The target is the SH3 domain-binding glutamic acid-rich-like protein from Panheteroptera.

Target sequence: MVIKVYTSGISGNKEVKKRQQRIMMILESKGIAYEAIDITEPGNEDDKQFMQDHAKPKEGAKHPLPPQIFNELDYCGDYEGFDVANENDELEIFLKMPLPPAPPAPVVNGKVPEPEPEVNFGKITVHRELKFRLEN

Starting minibinder: QLSFKEFFKYKLYYDFENEEEQKIFIKLYLLFRLFSELQEAIEEASKNGDLEELEKRVEKIYKNIEENFEYAFQ

All structures and binding effects described here are predicted by computation, and none has been measured.

The first mutant swaps the binder's glutamate 67 to glutamine and glutamine 74 to valine, and computed binding goes down. In helix 3, Glu67 forms a salt bridge with target Lys48 and a hydrogen bond with Gln52, whereas neutral Gln67 only hydrogen-bonds to Lys48. At the binder's tip, Val74 still meets target Leu65 and bonds to Asn13 through its backbone, but gives up Val16 and the hydrogen bond to Pro66's backbone. Either swap could be responsible.

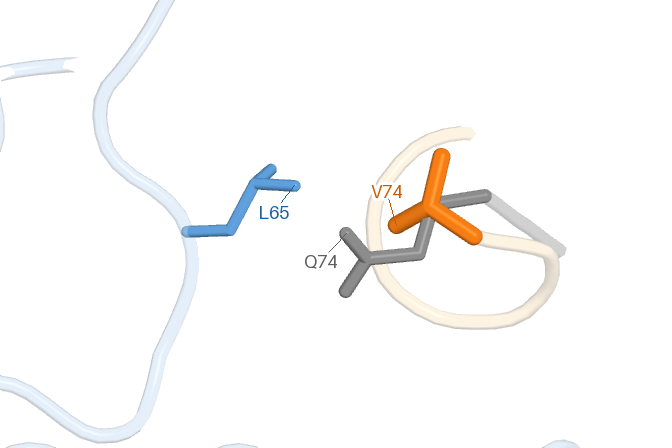
Glutamine 74 to valine near target Leu65, with the old side chain gray, the new one orange and the target blue. The close-ups each come from a single predicted structure, whose polar contacts are dashed; the text follows the consensus of the predictions, so the two can differ.

Changing phenylalanine 8 to histidine, lysine 11 to isoleucine and asparagine 64 to aspartate increases predicted affinity. Two helix 1 positions that had no steady contact now engage the target: His8 rests against Glu41 and Pro42, and Ile11 against Ile10. In helix 3, Asp64 turns a hydrogen bond with target Lys48 into a salt bridge, despite the like charge of target Glu45 nearby. The credit cannot be divided, and all three swaps pass into the incumbent, the best design so far.

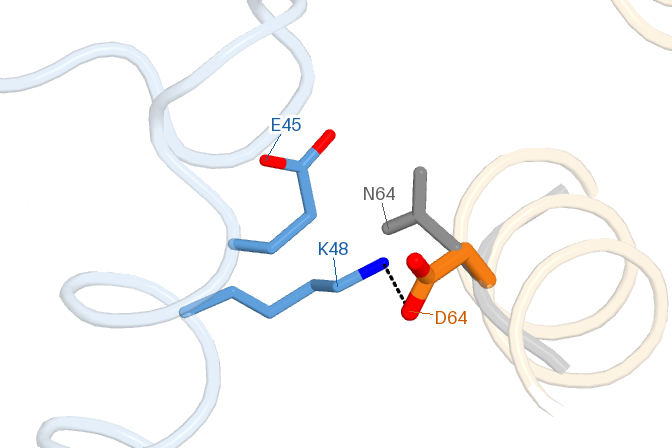
Asparagine 64 to aspartate, with target Glu45 and Lys48.

With lysine 63 to threonine and glutamate 70 to threonine, the mutant ranks level with the incumbent, which stays. Binder Lys63 only grazed the target. Thr70 loses glutamate's hydrogen bond to target His63 and most of its contact with Leu65, suggesting that these helix 3 contacts contribute little.

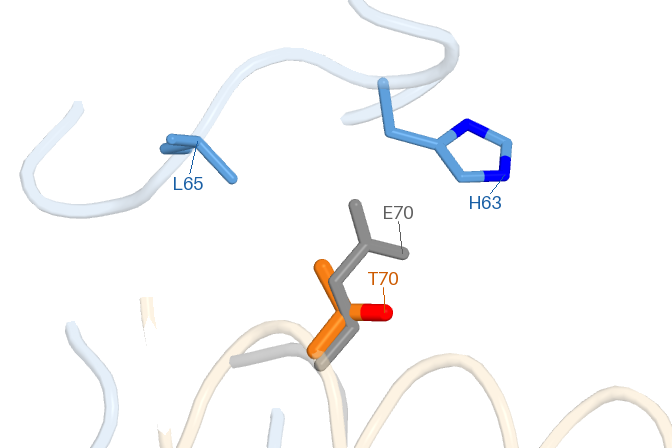
Glutamate 70 to threonine beside target His63 and Leu65.

Alanine 72 to leucine is predicted to destabilize the complex. Leu72 keeps alanine's packing against target Ile10 and its backbone hydrogen bond with Gly12, and also reaches Thr40. However, binder Asp64 and Asn68 lose hydrogen bonds to target Lys48, and binder Ile26 leaves Ser11. The larger side chain probably crowds a close fit, so an added contact comes at the expense of others.

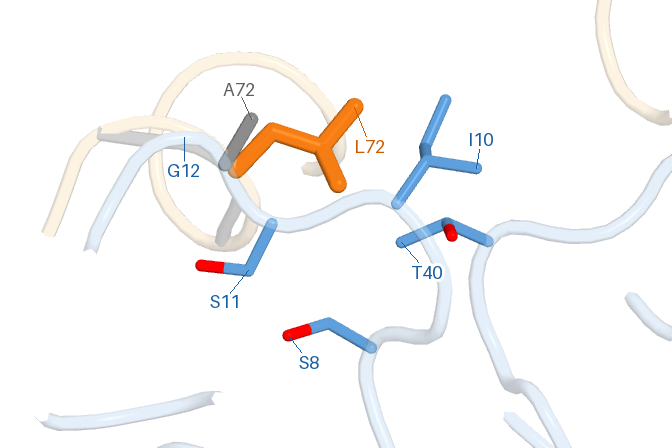
Alanine 72 to leucine among target Ser8, Ile10, Ser11, Gly12 and Thr40.

Two swaps in helix 2, lysine 23 to asparagine and isoleucine 26 to serine, send computed binding sharply down. Lys23 and Ile26 lie against target Gly12 and Ser11, respectively. Asn23 hardly reaches Gly12, and Ser26 replaces packing with a hydrogen bond to Ser11's backbone. Helix 1 also loses contacts with target Ile10 and Pro42. Short polar side chains seem to cover this target loop poorly.

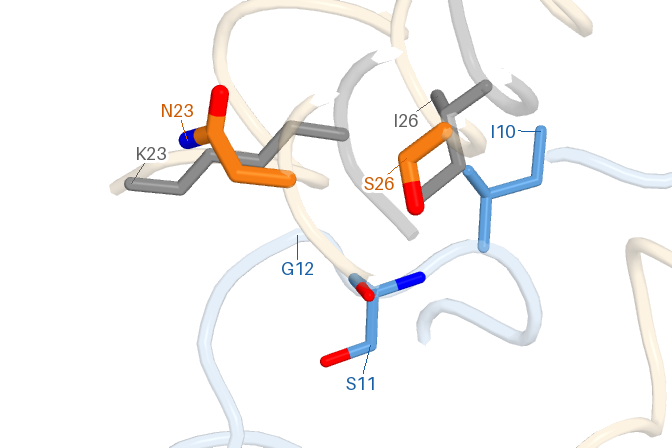
Isoleucine 26 to serine and lysine 23 to asparagine, with target Ile10, Ser11 and Gly12.

A mutant carrying glutamate 67 to arginine and alanine 72 to aspartate scores far below the incumbent. It cannot be placed reliably on the target, so its contacts are unknown. Plausibly, arginine repels target Lys48 where glutamate attracted it, while aspartate forces a charge into the snug spot beside target Ile10.

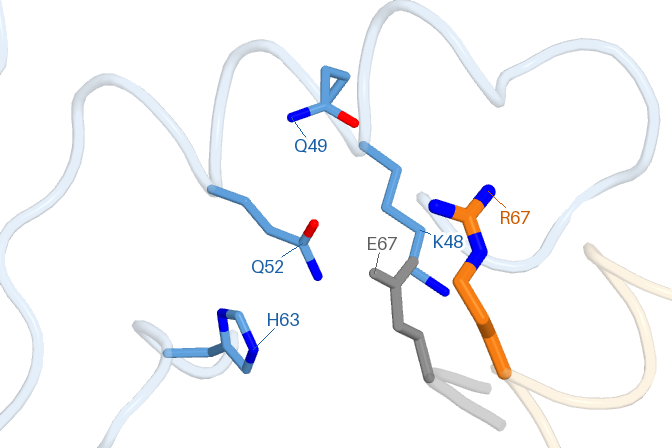
Glutamate 67 to arginine, with target Lys48, Gln49, Gln52 and His63.

Next come leucine 12 to alanine and glutamine 22 to glutamate, and the mutant ranks higher. Ala12 in helix 1 still touches target Gly9, with less bulk. In helix 2, Glu22 exchanges a hydrogen bond to the backbone of target Ser11 for a salt bridge with Lys17. Binder His8 gains a hydrogen bond to target Thr40, though a few contacts elsewhere lapse. The new charge pair, an easier fit or both may help, and both swaps are carried forward.

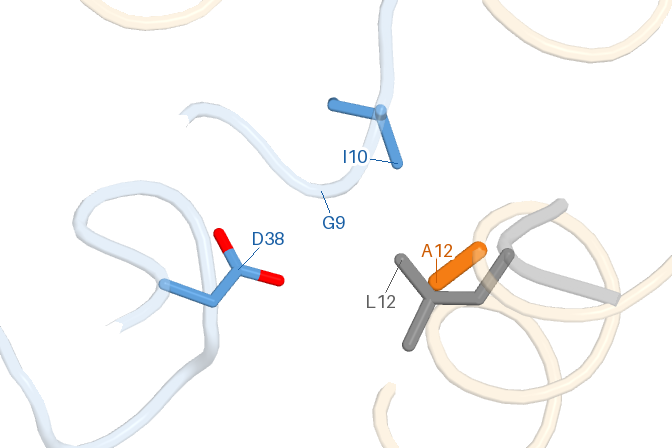
Leucine 12 to alanine near target Gly9, Ile10 and Asp38.

Phenylalanine 69 to tyrosine leaves predicted affinity essentially unchanged and is not kept. Neither ring makes steady contact with the target from this helix 3 position, so the added hydroxyl has no evident partner there.

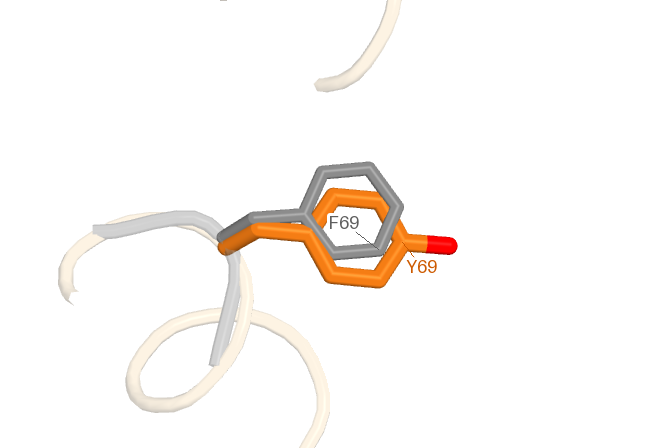
Phenylalanine 69 to tyrosine, with no target residue close enough to draw.

When histidine 8 to threonine is paired with alanine 12 to tyrosine, predicted affinity decreases steeply. His8 hydrogen-bonds to target Asp38 and Thr40 and lies against Glu41 and Pro42, but the shorter Thr8 holds none of these. Tyr12 touches target Ile10 as well as Gly9, while binder Arg33 loses its salt bridge with target Glu45. Losing histidine is a likely cause, although the bulk of tyrosine may matter too.

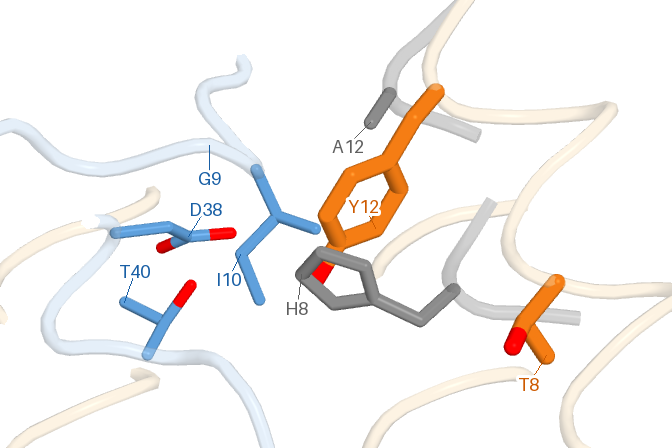
Histidine 8 to threonine and alanine 12 to tyrosine, with target Gly9, Ile10, Asp38 and Thr40.

Phenylalanine 4 to valine is predicted to stabilize the complex, and this mutant becomes the incumbent. Both side chains sit against target Pro42. Binder His8 now packs against target Thr40 instead of hydrogen-bonding to it, and binder Glu70 settles against target Leu65. The contacts do not clearly explain the gain, but a compact hydrophobic group may let helix 1 seat more comfortably.

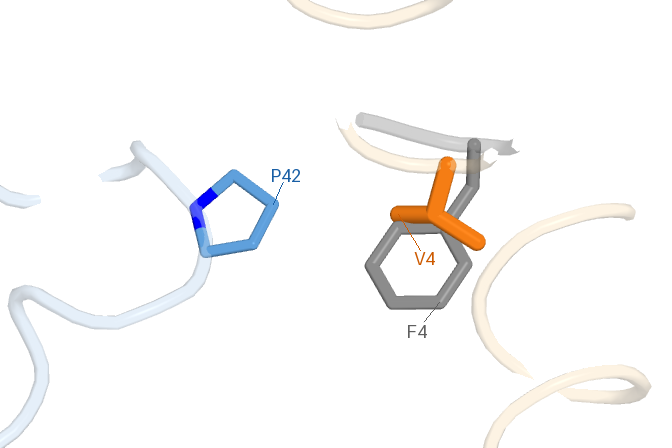
Phenylalanine 4 to valine beside target Pro42.

Computed binding holds steady with glutamate 37 to arginine, and the incumbent remains. This helix 2 position has no lasting target contact with either side chain, which is probably why reversing its charge matters so little.

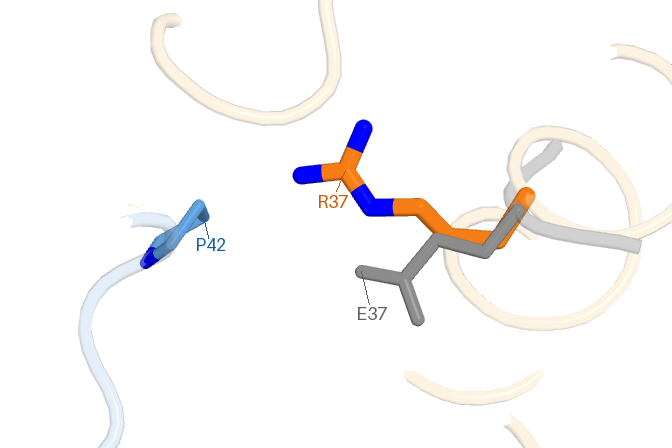
Glutamate 37 to arginine, with target Pro42.

Isoleucine 24 to lysine scores about the same as the incumbent and is set aside. Although it follows the contacting Lys23 in helix 2, neither version of residue 24 engages the target. Adjacent residues in a helix point in different directions and can have very different roles.

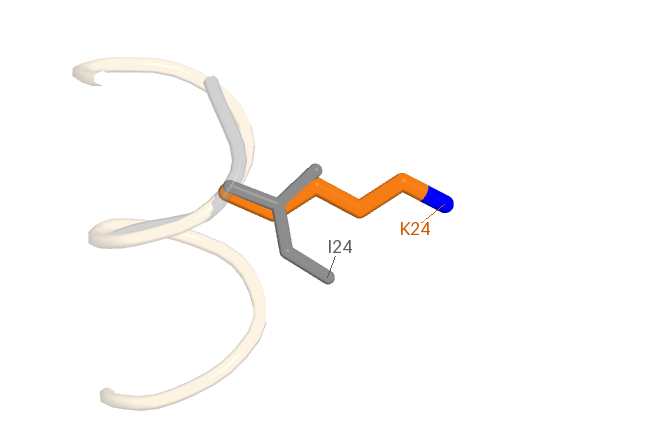
Isoleucine 24 to lysine, with no target residue in range.

Combining lysine 60 to leucine, glutamate 67 to isoleucine and asparagine 68 to glutamate in helix 3 gives a mutant that ranks lower. Lys60 only brushed target Glu45, and Leu60 has no steady partner. Ile67 leans on target His63, abandoning Lys48 and Gln52. Glu68 forms its own salt bridge with target Lys48 but loses asparagine's packing against Thr40. Meanwhile, binder Arg33 loses its hydrogen bond to Thr40's backbone and sits near the like charge of Lys48. Relocating the salt bridge apparently does not make up for these losses.

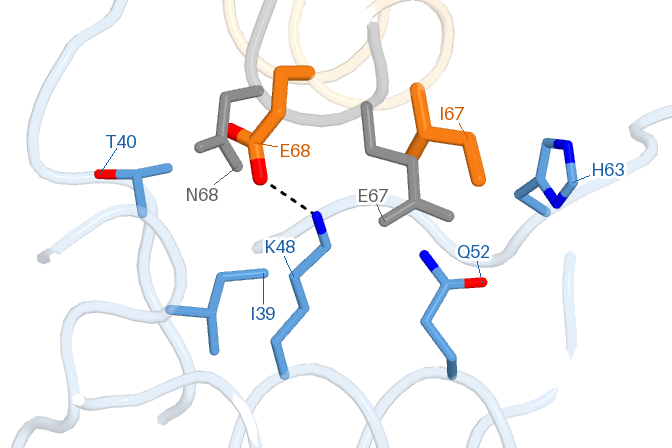
Asparagine 68 to glutamate and glutamate 67 to isoleucine, with target Ile39, Thr40, Lys48, Gln52 and His63.

Histidine 8 to phenylalanine, together with alanine 12 to phenylalanine, is predicted to destabilize the complex severely. Phe8 cannot supply histidine's hydrogen bond to target Asp38 and finds no steady contact, while Phe12 moves from target Gly9 to Ile10. The binder shifts, with Val4 and Lys5 leaving target Pro42 and Ile11 leaving Ile10. As in the threonine and tyrosine mutant, histidine is lost just as an aromatic ring arrives at position 12, so the two effects cannot be separated.

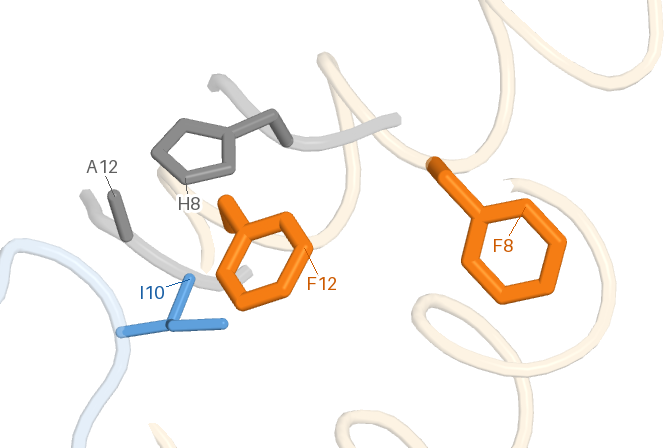
Histidine 8 to phenylalanine and alanine 12 to phenylalanine, with target Ile10.

Swapping the binder's tyrosine 62 to lysine makes no real difference to predicted affinity, so tyrosine stays. Neither the ring nor the charged chain has a steady target partner from this part of helix 3.

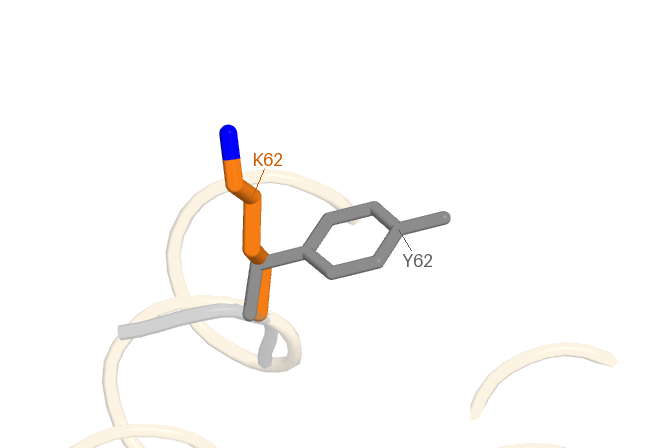
Tyrosine 62 to lysine, with no target residue nearby to draw.

After glutamate 19 to aspartate, the mutant ranks alongside the incumbent and is not adopted. In helix 2, Glu19 skims target Gly12, Asn13 and Lys14, whereas Asp19 packs against Lys14 and forms a salt bridge with it. A charge pair at the rim may gain little over leaving both groups in water.

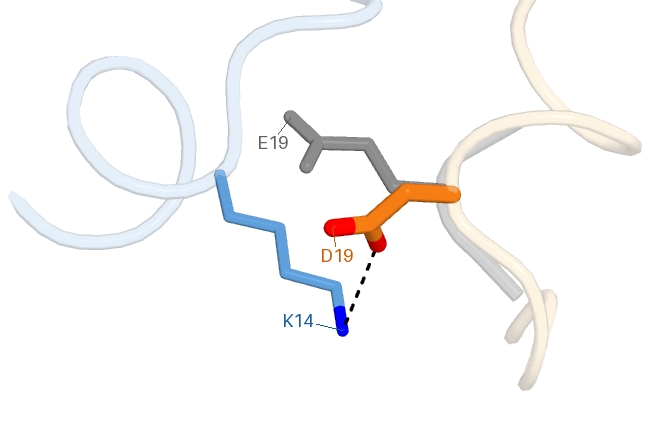
Glutamate 19 to aspartate beside target Lys14.

Computed binding goes down with aspartate 64 to leucine, glutamate 70 to aspartate and glutamine 74 to asparagine. Leu64 cannot keep the salt bridge with target Lys48, and binder Asn68 also loses its hydrogen bond to that lysine. Asp70 trades packing against target Leu65 for a hydrogen bond to His63. Asn74, a carbon shorter than glutamine, only grazes target Asn13, Val16 and Leu65 and misses Pro66's backbone. Lost charge at 64 and lost reach at 74 are both plausible causes.

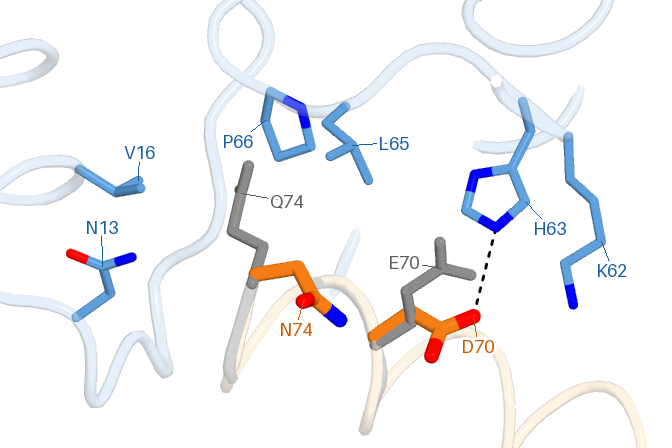
Glutamine 74 to asparagine and glutamate 70 to aspartate, with target Asn13, Val16, Lys62, His63, Leu65 and Pro66.

The best design overall is the valine 4 mutant, which also carries His8, Ile11, Ala12, Glu22 and Asp64. It scores far above the starting binder, and its interface is predicted with confidence.

Final sequence: QLSVKEFHKYIAYYDFENEEEEKIFIKLYLLFRLFSELQEAIEEASKNGDLEELEKRVEKIYKDIEENFEYAFQ

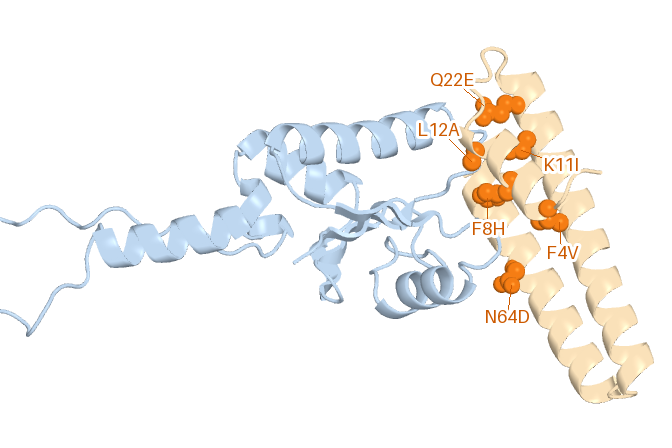
The final complex, with the target pale blue, the binder pale orange and side chains that differ from the start as orange spheres.

The predictions favor a binder that fits closely over the target loop from Gly9 to Gly12. That means small side chains at binder positions 12 and 72, hydrophobic cover from Ile11, Ile26 and Tyr29, and the long chain of Lys23. Along target Asp38 to Pro42, they favor a compact valine at binder position 4 and histidine at 8, which can both pack and hydrogen-bond, with Arg33 bridging to target Glu45.

They also favor acids at binder positions 64 and 67 facing target Lys48, supported by Asn68, and at 22 facing target Lys17. Binder Tyr71, never varied, spans target Ile39, Thr40, Lys48, Leu65 and Pro66, while glutamine at 74 has the length to reach Val16 and Pro66's backbone.

The predictions argue against extra bulk at binder position 72, aromatic rings at 12, short polar residues at 23 and 26, replacing His8 or Gln74, and removing the acids around target Lys48. Of these, only the cost of bulk at 72 comes from a lone swap, and the rest are inferred from combinations. The swaps tried at binder positions 19, 24, 37, 62, 63 and 69 offer no predicted gain.